The surface that this nanobody covered was a short helix and the loop running out of it, a patch of hydrophobic side chains, serines and exposed backbone. It belonged to a thioredoxin-like fold domain-containing protein from Phaeodactylibacter. All the structures and binding effects here were computed, and only experiments could confirm them.

The target sequence: MNKILVLGLGNSRHRQLFRQLEDVVRELDLTAPIEQVMDVETILASGVSSIPAIIVNGKVFFDGKTNPTRAELRRLFLSVLASPSEH

The starting nanobody: EVQLVESGGGLVQAGESLRLSCAASGSDGPLELTGWYRQPPGKQREGVAAIDIGDNAGYAESVKGRFAISKANAKNTVYLQMNSLRPEDTAVYYCKVQINGVDYWGQGTQVTVSS

Co-folded model of the target and the binder:
């Protein structure tokens, strides 16, 4: 159910962000598919202000000018995925 | 109110170049994620190129190496340099700009490439 989209057009920042996300997901032993979105039309329609961007379950998590650090990504995922989805 | 003025289209021969411009007037903010689409005759509109606020650019595979997107922030203008044009590049070209989180569309400019 959790789905991570990485939006980008294939430059080095985009590829670095994707690799960092893969590493963090693996280190945290998370079961969350990461999908790259590189279609120009889809990116332009997404509502993000900048690329590369991260969308988690339909919500923009990151679209800043500089890539987050590995530590920032780790904290972000721990805060989101550790938050109970308990009813 | 933001208005877009597109220019630079026309009829050219294969192998020639054109430069499209899309200028945003009435704007009080910088260009954000911005791009060009095209609609070939009888086909669906397709994305061609995008440039973000930090000048990172990307292209559809069919135009990589031939087209270059750029912008002039002081003029709130986005450009598409189209080199080595082919008959299959024939289309109506539309710019889309984002300013203050709002998307604006150009009216379209015809590009026709004859063999």
């Amino acid at each position: 159910m959790n789905k991570i989209l990485v939006l980008g057009l294939g430059n080095s920042r985009h590829r670095q962000l994707f690799r960092q996300l893969e590493d963090v997901v693996r280190e945290l032993d998370l079961t969350a598919p990461i999908e790259q979105v590189m279609d120009v039309e889809t990116i332009l329609a997404s509502g993000v202000s900048s690329i590369p961007a991260i969308i988690v379950n339909g919500k923009v998590f990151f679209d800043g000018k500089t890539n987050p650090t590995r530590a920032e990504l780790r904290r972000l995922f721990l805060s989101v995925l550790a938050s109970p989805s308990e009813h | 109110e933001v208005q877009l003025v597109e220019s630079g289209g026309g009829l050219v021969q294969a192998g020639e170049s054109l430069r499209l411009s899309c200028a945003a007037s009435g704007s009080d903010g910088p260009l954000e994620l911005t791009g060009w689409y095209r609609q070939p005759p009888g086909k669906q509109r397709e994305g061609v190129a995008a440039i973000d606020i930090g000048d990172n650019a990307g292209y559809a595979e069919s135009v990589k190496g031939r087209f270059a997107i750029s912008k002039a922030n002081a003029k709130n203008t986005v450009y598409l340099q189209m080199n080595s044009l082919r008959p299959e590049d024939t289309a109506v070209y539309y710019c889309k700009v984002q300013i203050n989180g709002v998307d604006y569309w150009g009216q379209g400019t015809q590009v026709t490439v004859s063999s």

Numbering ran sequentially along each chain, without an antibody scheme. At the start, the binder's Leu33, Tyr37 and Ala50 gathered around Leu44 of the target helix, and its Lys96 hydrogen-bonded to that leucine's backbone. In CDR2, Asp52 bonded to the target's Ser50 and the backbone of Ile51, while Asn56 reached the target's Asn11. Each round edited the best design so far, called the parent sequence.

## Round 1: L33F

With L33F, in CDR1, the modelled interaction stayed about as strong as before. Leucine had rested against the target's Ile43 and Leu44, and phenylalanine extended that contact to Ser50 and Ile51. A few contacts appeared elsewhere, but the binder's Lys96 lost its hydrogen bond, so gains and losses may have cancelled. The edit was not kept.

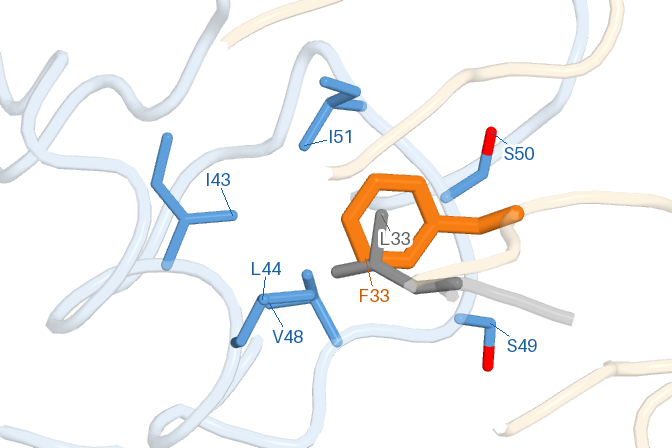
L33F is shown with the old side chain in gray, the new one in orange, and target residues including Ile43, Leu44, Ser50 and Ile51 in blue. These views use one predicted model apiece and draw its polar contacts as dashes; the text goes by what most predictions agree on, which may be fewer bonds.

## Round 2: G101R

G101R, in CDR3, was predicted to stabilize the complex. Glycine had made no consistent contact, whereas arginine formed a salt bridge with the target's Asp63. Its long, positively charged side chain probably brought a previously unused acidic group into the interface. This design became the parent sequence.

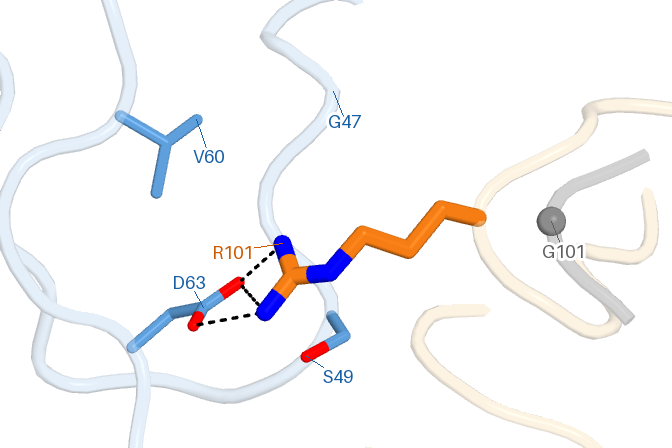
G101R is shown with the target's Gly47, Ser49, Val60 and Asp63.

## Round 3: L33E

The design carrying L33E ranked far lower and was dropped. In the current parent sequence, Leu33 lay against the target's Ile43, Leu44, Val48 and Ser49, and made a backbone hydrogen bond with Ser49. The glutamate variant could not be placed reliably on the target. A likely reason was the cost of burying a charge among hydrophobic side chains.

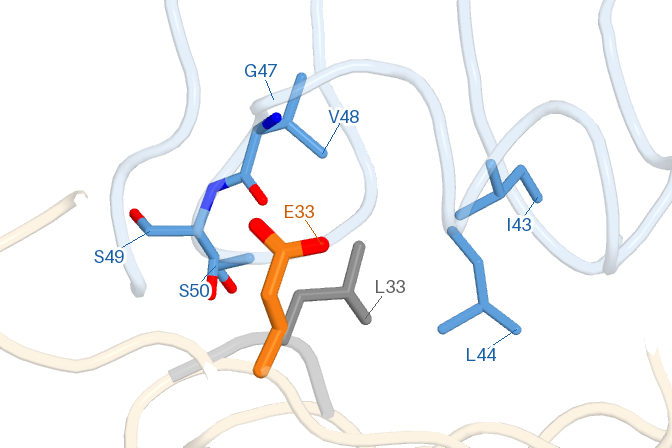
L33E is overlaid on the parent's pose, near the target's Ile43, Leu44, Val48 and Ser49.

## Round 4: L33W

L33W was expected to reduce affinity sharply. Tryptophan replaced the same leucine between the target's helix and loop, and no trustworthy arrangement of the complex emerged. Since phenylalanine had been tolerated earlier, the trouble was probably the greater bulk of the double ring. Leucine stayed.

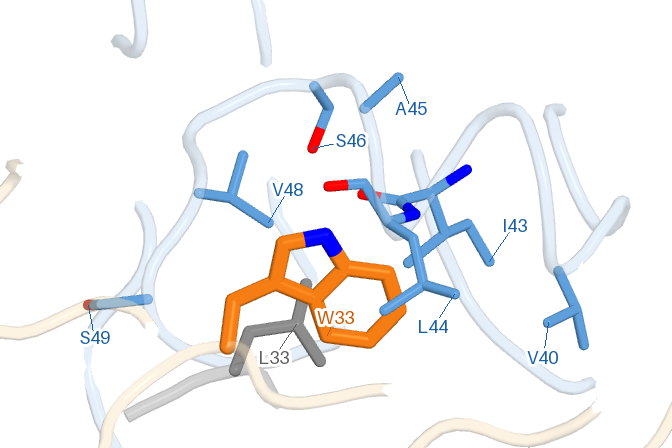
L33W is superimposed on the parent's pose, with the target's Ile43, Leu44, Val48 and Ser49 nearby.

## Round 5: L33M

With L33M, the nanobody was predicted to bind more tightly. Methionine kept contact with the target's Ile43, Val48 and Ser49 and added Ser50, giving up Leu44 and the backbone bond to Ser49. The binder's Ile53 now bonded to that serine's backbone, and Arg101 bonded to the backbone of the target's Gly47, although the binder's Gln98 lost a bond to Val48. A flexible, unbranched hydrophobic chain may have let the surfaces settle together better. The edit was carried forward.

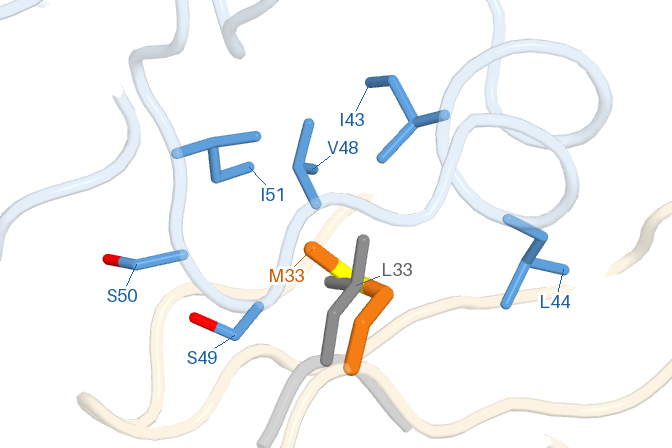
L33M is shown among the target's Ile43, Leu44, Val48, Ser49 and Ser50.

## Round 6: G58W

The modelled interaction got weaker with G58W, in CDR2. Glycine had only grazed the target's Leu9 and Val40, while tryptophan pressed against both, plus Ile43 and Ile51. Yet the binder's Asp52 lost its packing on Ile51, and two hydrogen bonds disappeared, from the binder's Gly47 to the target's Glu41 and from Arg101 to the target's Gly47. The ring apparently made its contacts at the expense of others, and it was not retained.

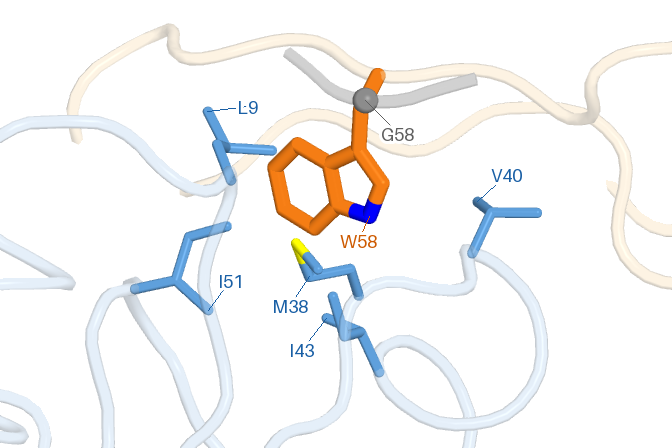
G58W is shown beside the target's Leu9, Val40, Ile43 and Ile51.

## Round 7: T34D+Y59L+Q98M

Together, T34D+Y59L+Q98M were expected to enhance affinity. Before and after, binder positions 34 and 59 only brushed the target's Leu44 and Val40, respectively. In CDR3, Gln98 had hydrogen-bonded to the backbone of the target's Gly47, and methionine instead lay along Gly47, Val48 and Ser49. The binder's Met33 also regained Leu44. Broader packing was a plausible explanation, but no single edit could be credited. All three entered the parent sequence.

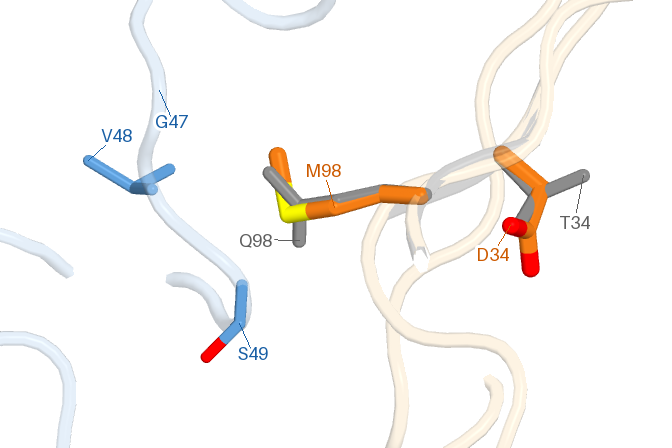
The Q98M and T34D edits are shown with the target's Gly47, Val48 and Ser49.

## Round 8: E32H

E32H, in CDR1, was predicted to destabilize the complex. Histidine touched the target's Ser49 just as glutamate had, so the differences lay elsewhere. The binder's Ile53 lost its backbone bond to Ser49 and its contact with Ser50, and Met33 traded Leu44 for Ile51. Although the binder's Asn56 gained a bond to Asn11, the hold on the target loop seemed to have loosened. Glutamate remained.

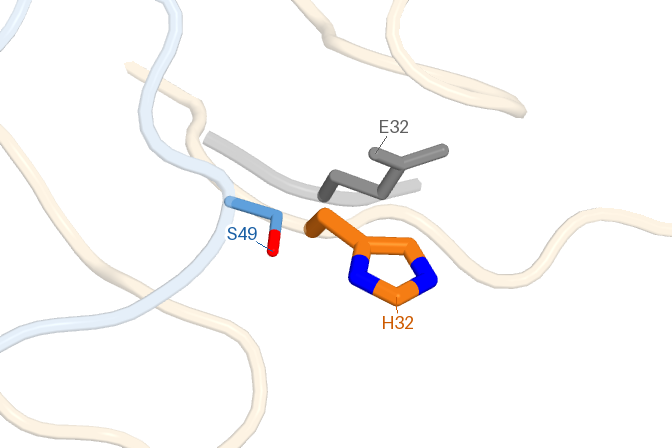
E32H is shown next to the target's Ser49.

## Round 9: R101D

The R101D variant was predicted to bind more weakly. Arginine had supplied both the salt bridge to the target's Asp63 and a hydrogen bond to its Gly47 backbone. Aspartate, short and negative, made neither and scarcely reached Ser49. The binder's Glu32 gained a bond to that serine, while Met98 lost contact with it. The result fitted a preference for positive charge here, and arginine stayed.

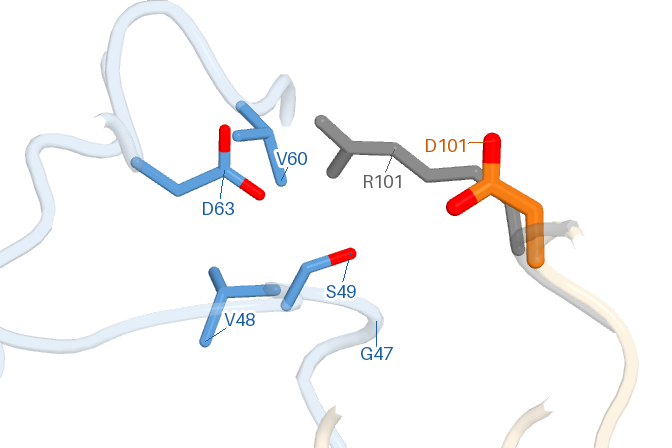
R101D is shown with the target's Gly47, Ser49 and Asp63.

## Round 10: N100R

N100R left predicted affinity essentially unchanged. Neither asparagine nor arginine made lasting contact with the target from this CDR3 position. An arginine next door had helped, which suggested that the charge needed a partner within reach. The parent sequence stood.

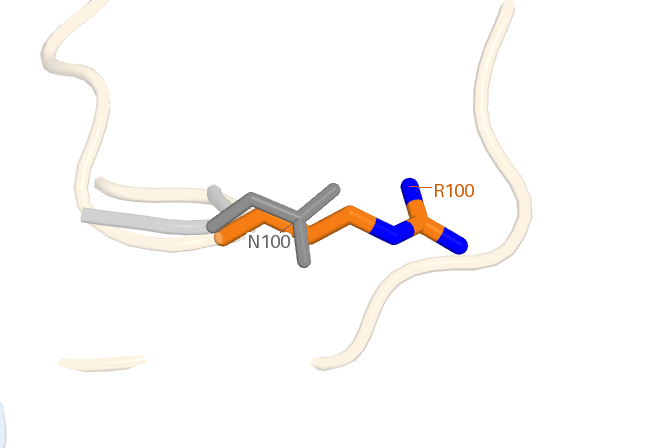
N100R is shown, with no target residue close enough to be drawn.

## Round 11: N56Y+K96L+R101W

For N56Y+K96L+R101W, the modelled interaction got much weaker. In the parent sequence, these three binder residues had bonded to the target backbone at Ile51, Leu44 and Gly47, respectively, and Arg101 had also paired with Asp63. The variant had no dependable pose. Replacing so many polar contacts at once probably mattered, but the blame could not be divided. None of the edits was kept.

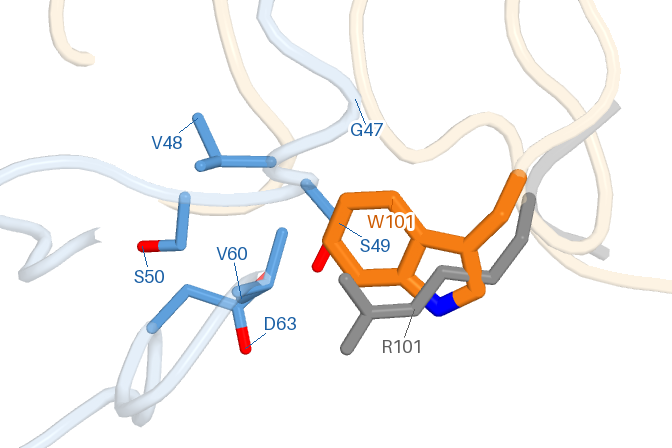
The R101W edit is laid onto the parent's pose, near the target's Gly47, Ser49 and Asp63.

## Round 12: N56S

The design with N56S ranked about level with the parent sequence. Asparagine had both touched the target's Ile51 and bonded to its backbone, and serine kept only the packing. That hydrogen bond therefore looked dispensable, at least with a small polar replacement. With nothing gained, asparagine stayed.

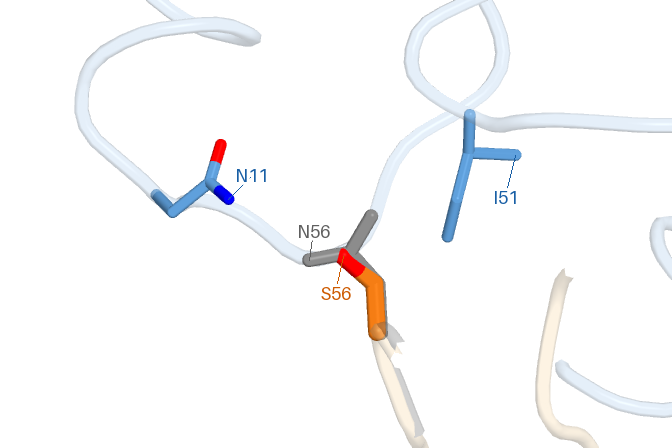
N56S is shown with the target's Asn11 and Ile51.

## Round 13: G35T

G35T, in CDR1, was predicted to destabilize the complex severely. Glycine had been in marginal contact with the target's Leu44, and threonine packed directly against it. Meanwhile, the binder's Met33 lost Ile43 and Val48, and its Glu32 lost Ser49. Even this modest branched side chain may have wedged the surfaces apart, taking up room that Leu44 needed. The edit was discarded.

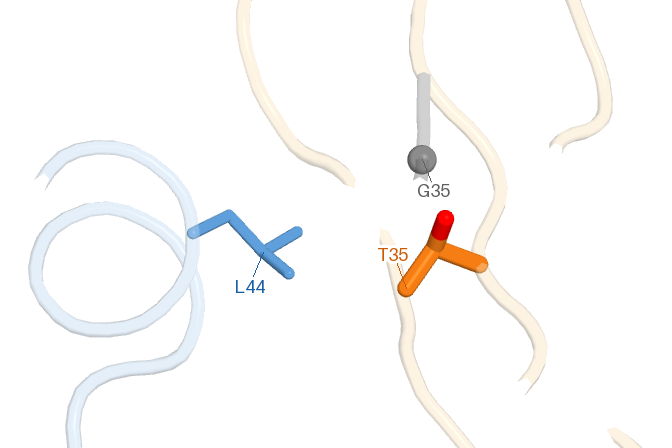
G35T is shown beside the target's Leu44.

## Round 14: M98Y

With M98Y, the nanobody was predicted to bind far more weakly. Methionine had spanned the target's Gly47, Val48 and Ser49, but tyrosine touched only Ser49. The binder's Ile53 lost its hold on Ser49 and Ser50, and the binder's Gly47 lost its bond to Glu41, though Met33 gained the target's Ile51. A rigid ring probably could not follow the loop as a flexible chain did. Methionine was retained.

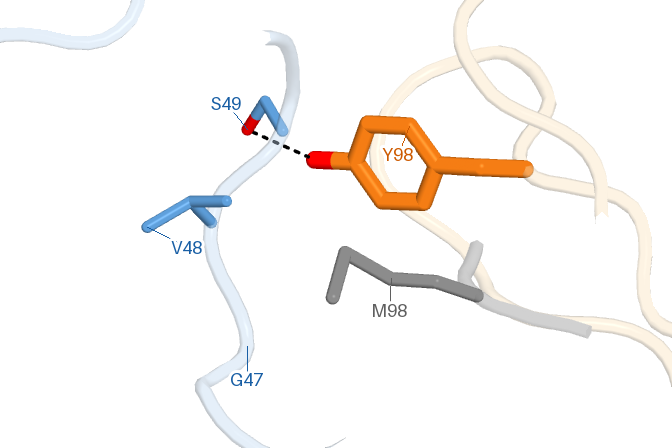
M98Y is shown against the target's Gly47, Val48 and Ser49.

## Round 15: D52Y+M98L+R101E

The combination D52Y+M98L+R101E was expected to reduce affinity greatly, and it was not adopted. The binder's Asp52 had bonded to Ser50 and the Ile51 backbone, Met98 had covered the target loop, and Arg101 had paired with Asp63. No reliable complex was obtained for the variant. Crowding by tyrosine, branching in leucine or repulsion between glutamate and Asp63 could each have contributed.

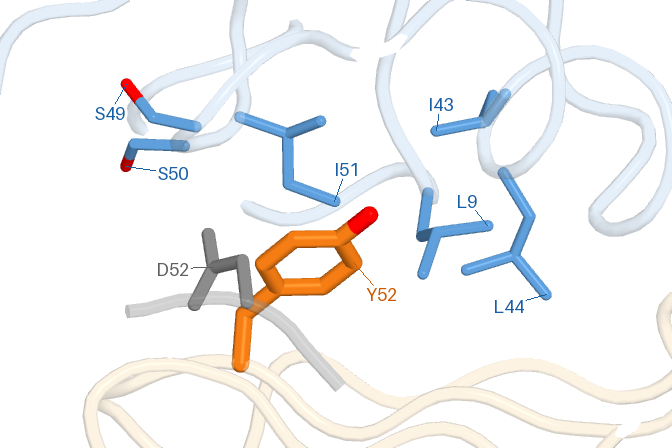
The D52Y edit is placed on the parent's pose, near the target's Ser49, Ser50 and Ile51.

## Round 16: G58Y

G58Y ranked lower than the parent sequence. Where glycine had skimmed the target's Leu9 and Val40, tyrosine packed against Leu9. The binder's Glu32 gained a bond to Ser49, but Asp52 and Asn56 lost their packing on the target's Ile51, and Ile53 lost Ser50. As with tryptophan, a large ring here seemed to disturb the rest of CDR2, so glycine stayed.

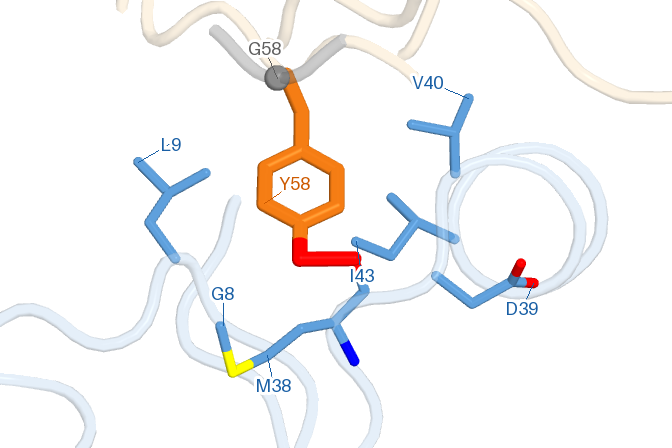
G58Y is shown with the target's Leu9, Val40 and Ile43.

## The final design

The best design was the one from round 7, carrying L33M+T34D+Y59L+Q98M+G101R. It ranked far higher than the start, although its predicted interface was only moderately certain.

Its sequence: EVQLVESGGGLVQAGESLRLSCAASGSDGPLEMDGWYRQPPGKQREGVAAIDIGDNAGLAESVKGRFAISKANAKNTVYLQMNSLRPEDTAVYYCKVMINRVDYWGQGTQVTVSS

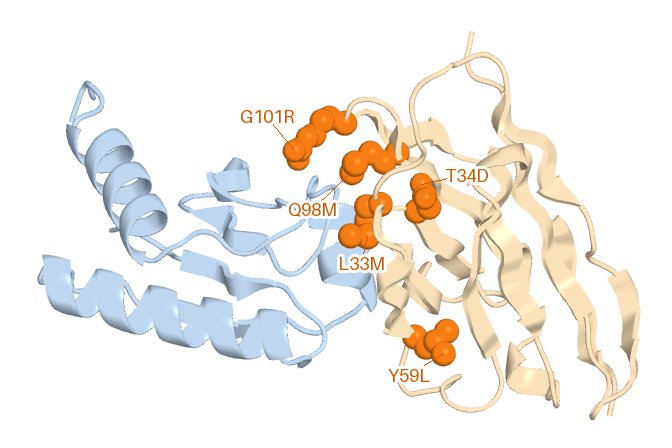
The whole final complex is shown with the target in pale blue, the binder in pale orange, and side chains that differ from the start as orange spheres.

On this target, the predictions favored flexible hydrophobic packing with well-placed polar contacts around it. Methionine at binder position 33 covered the target's Ile43, Leu44 and Val48 through Ser50. A second methionine, at 98, followed the target loop, though its benefit was never isolated. At 101, the preference was for a long, positive side chain that could reach Asp63. The binder's Tyr37, Ala50 and Lys96 held the target's Leu44, while Asp52 and the Ile53 backbone bonded to Ser49 through Ile51. None of those five was edited alone.

The predictions argued against glutamate or tryptophan at binder position 33, histidine at 32, tyrosine at 98 and an acid at 101. They also favored leaving glycine at 35 and 58, where added side chains made new contacts but cost existing ones.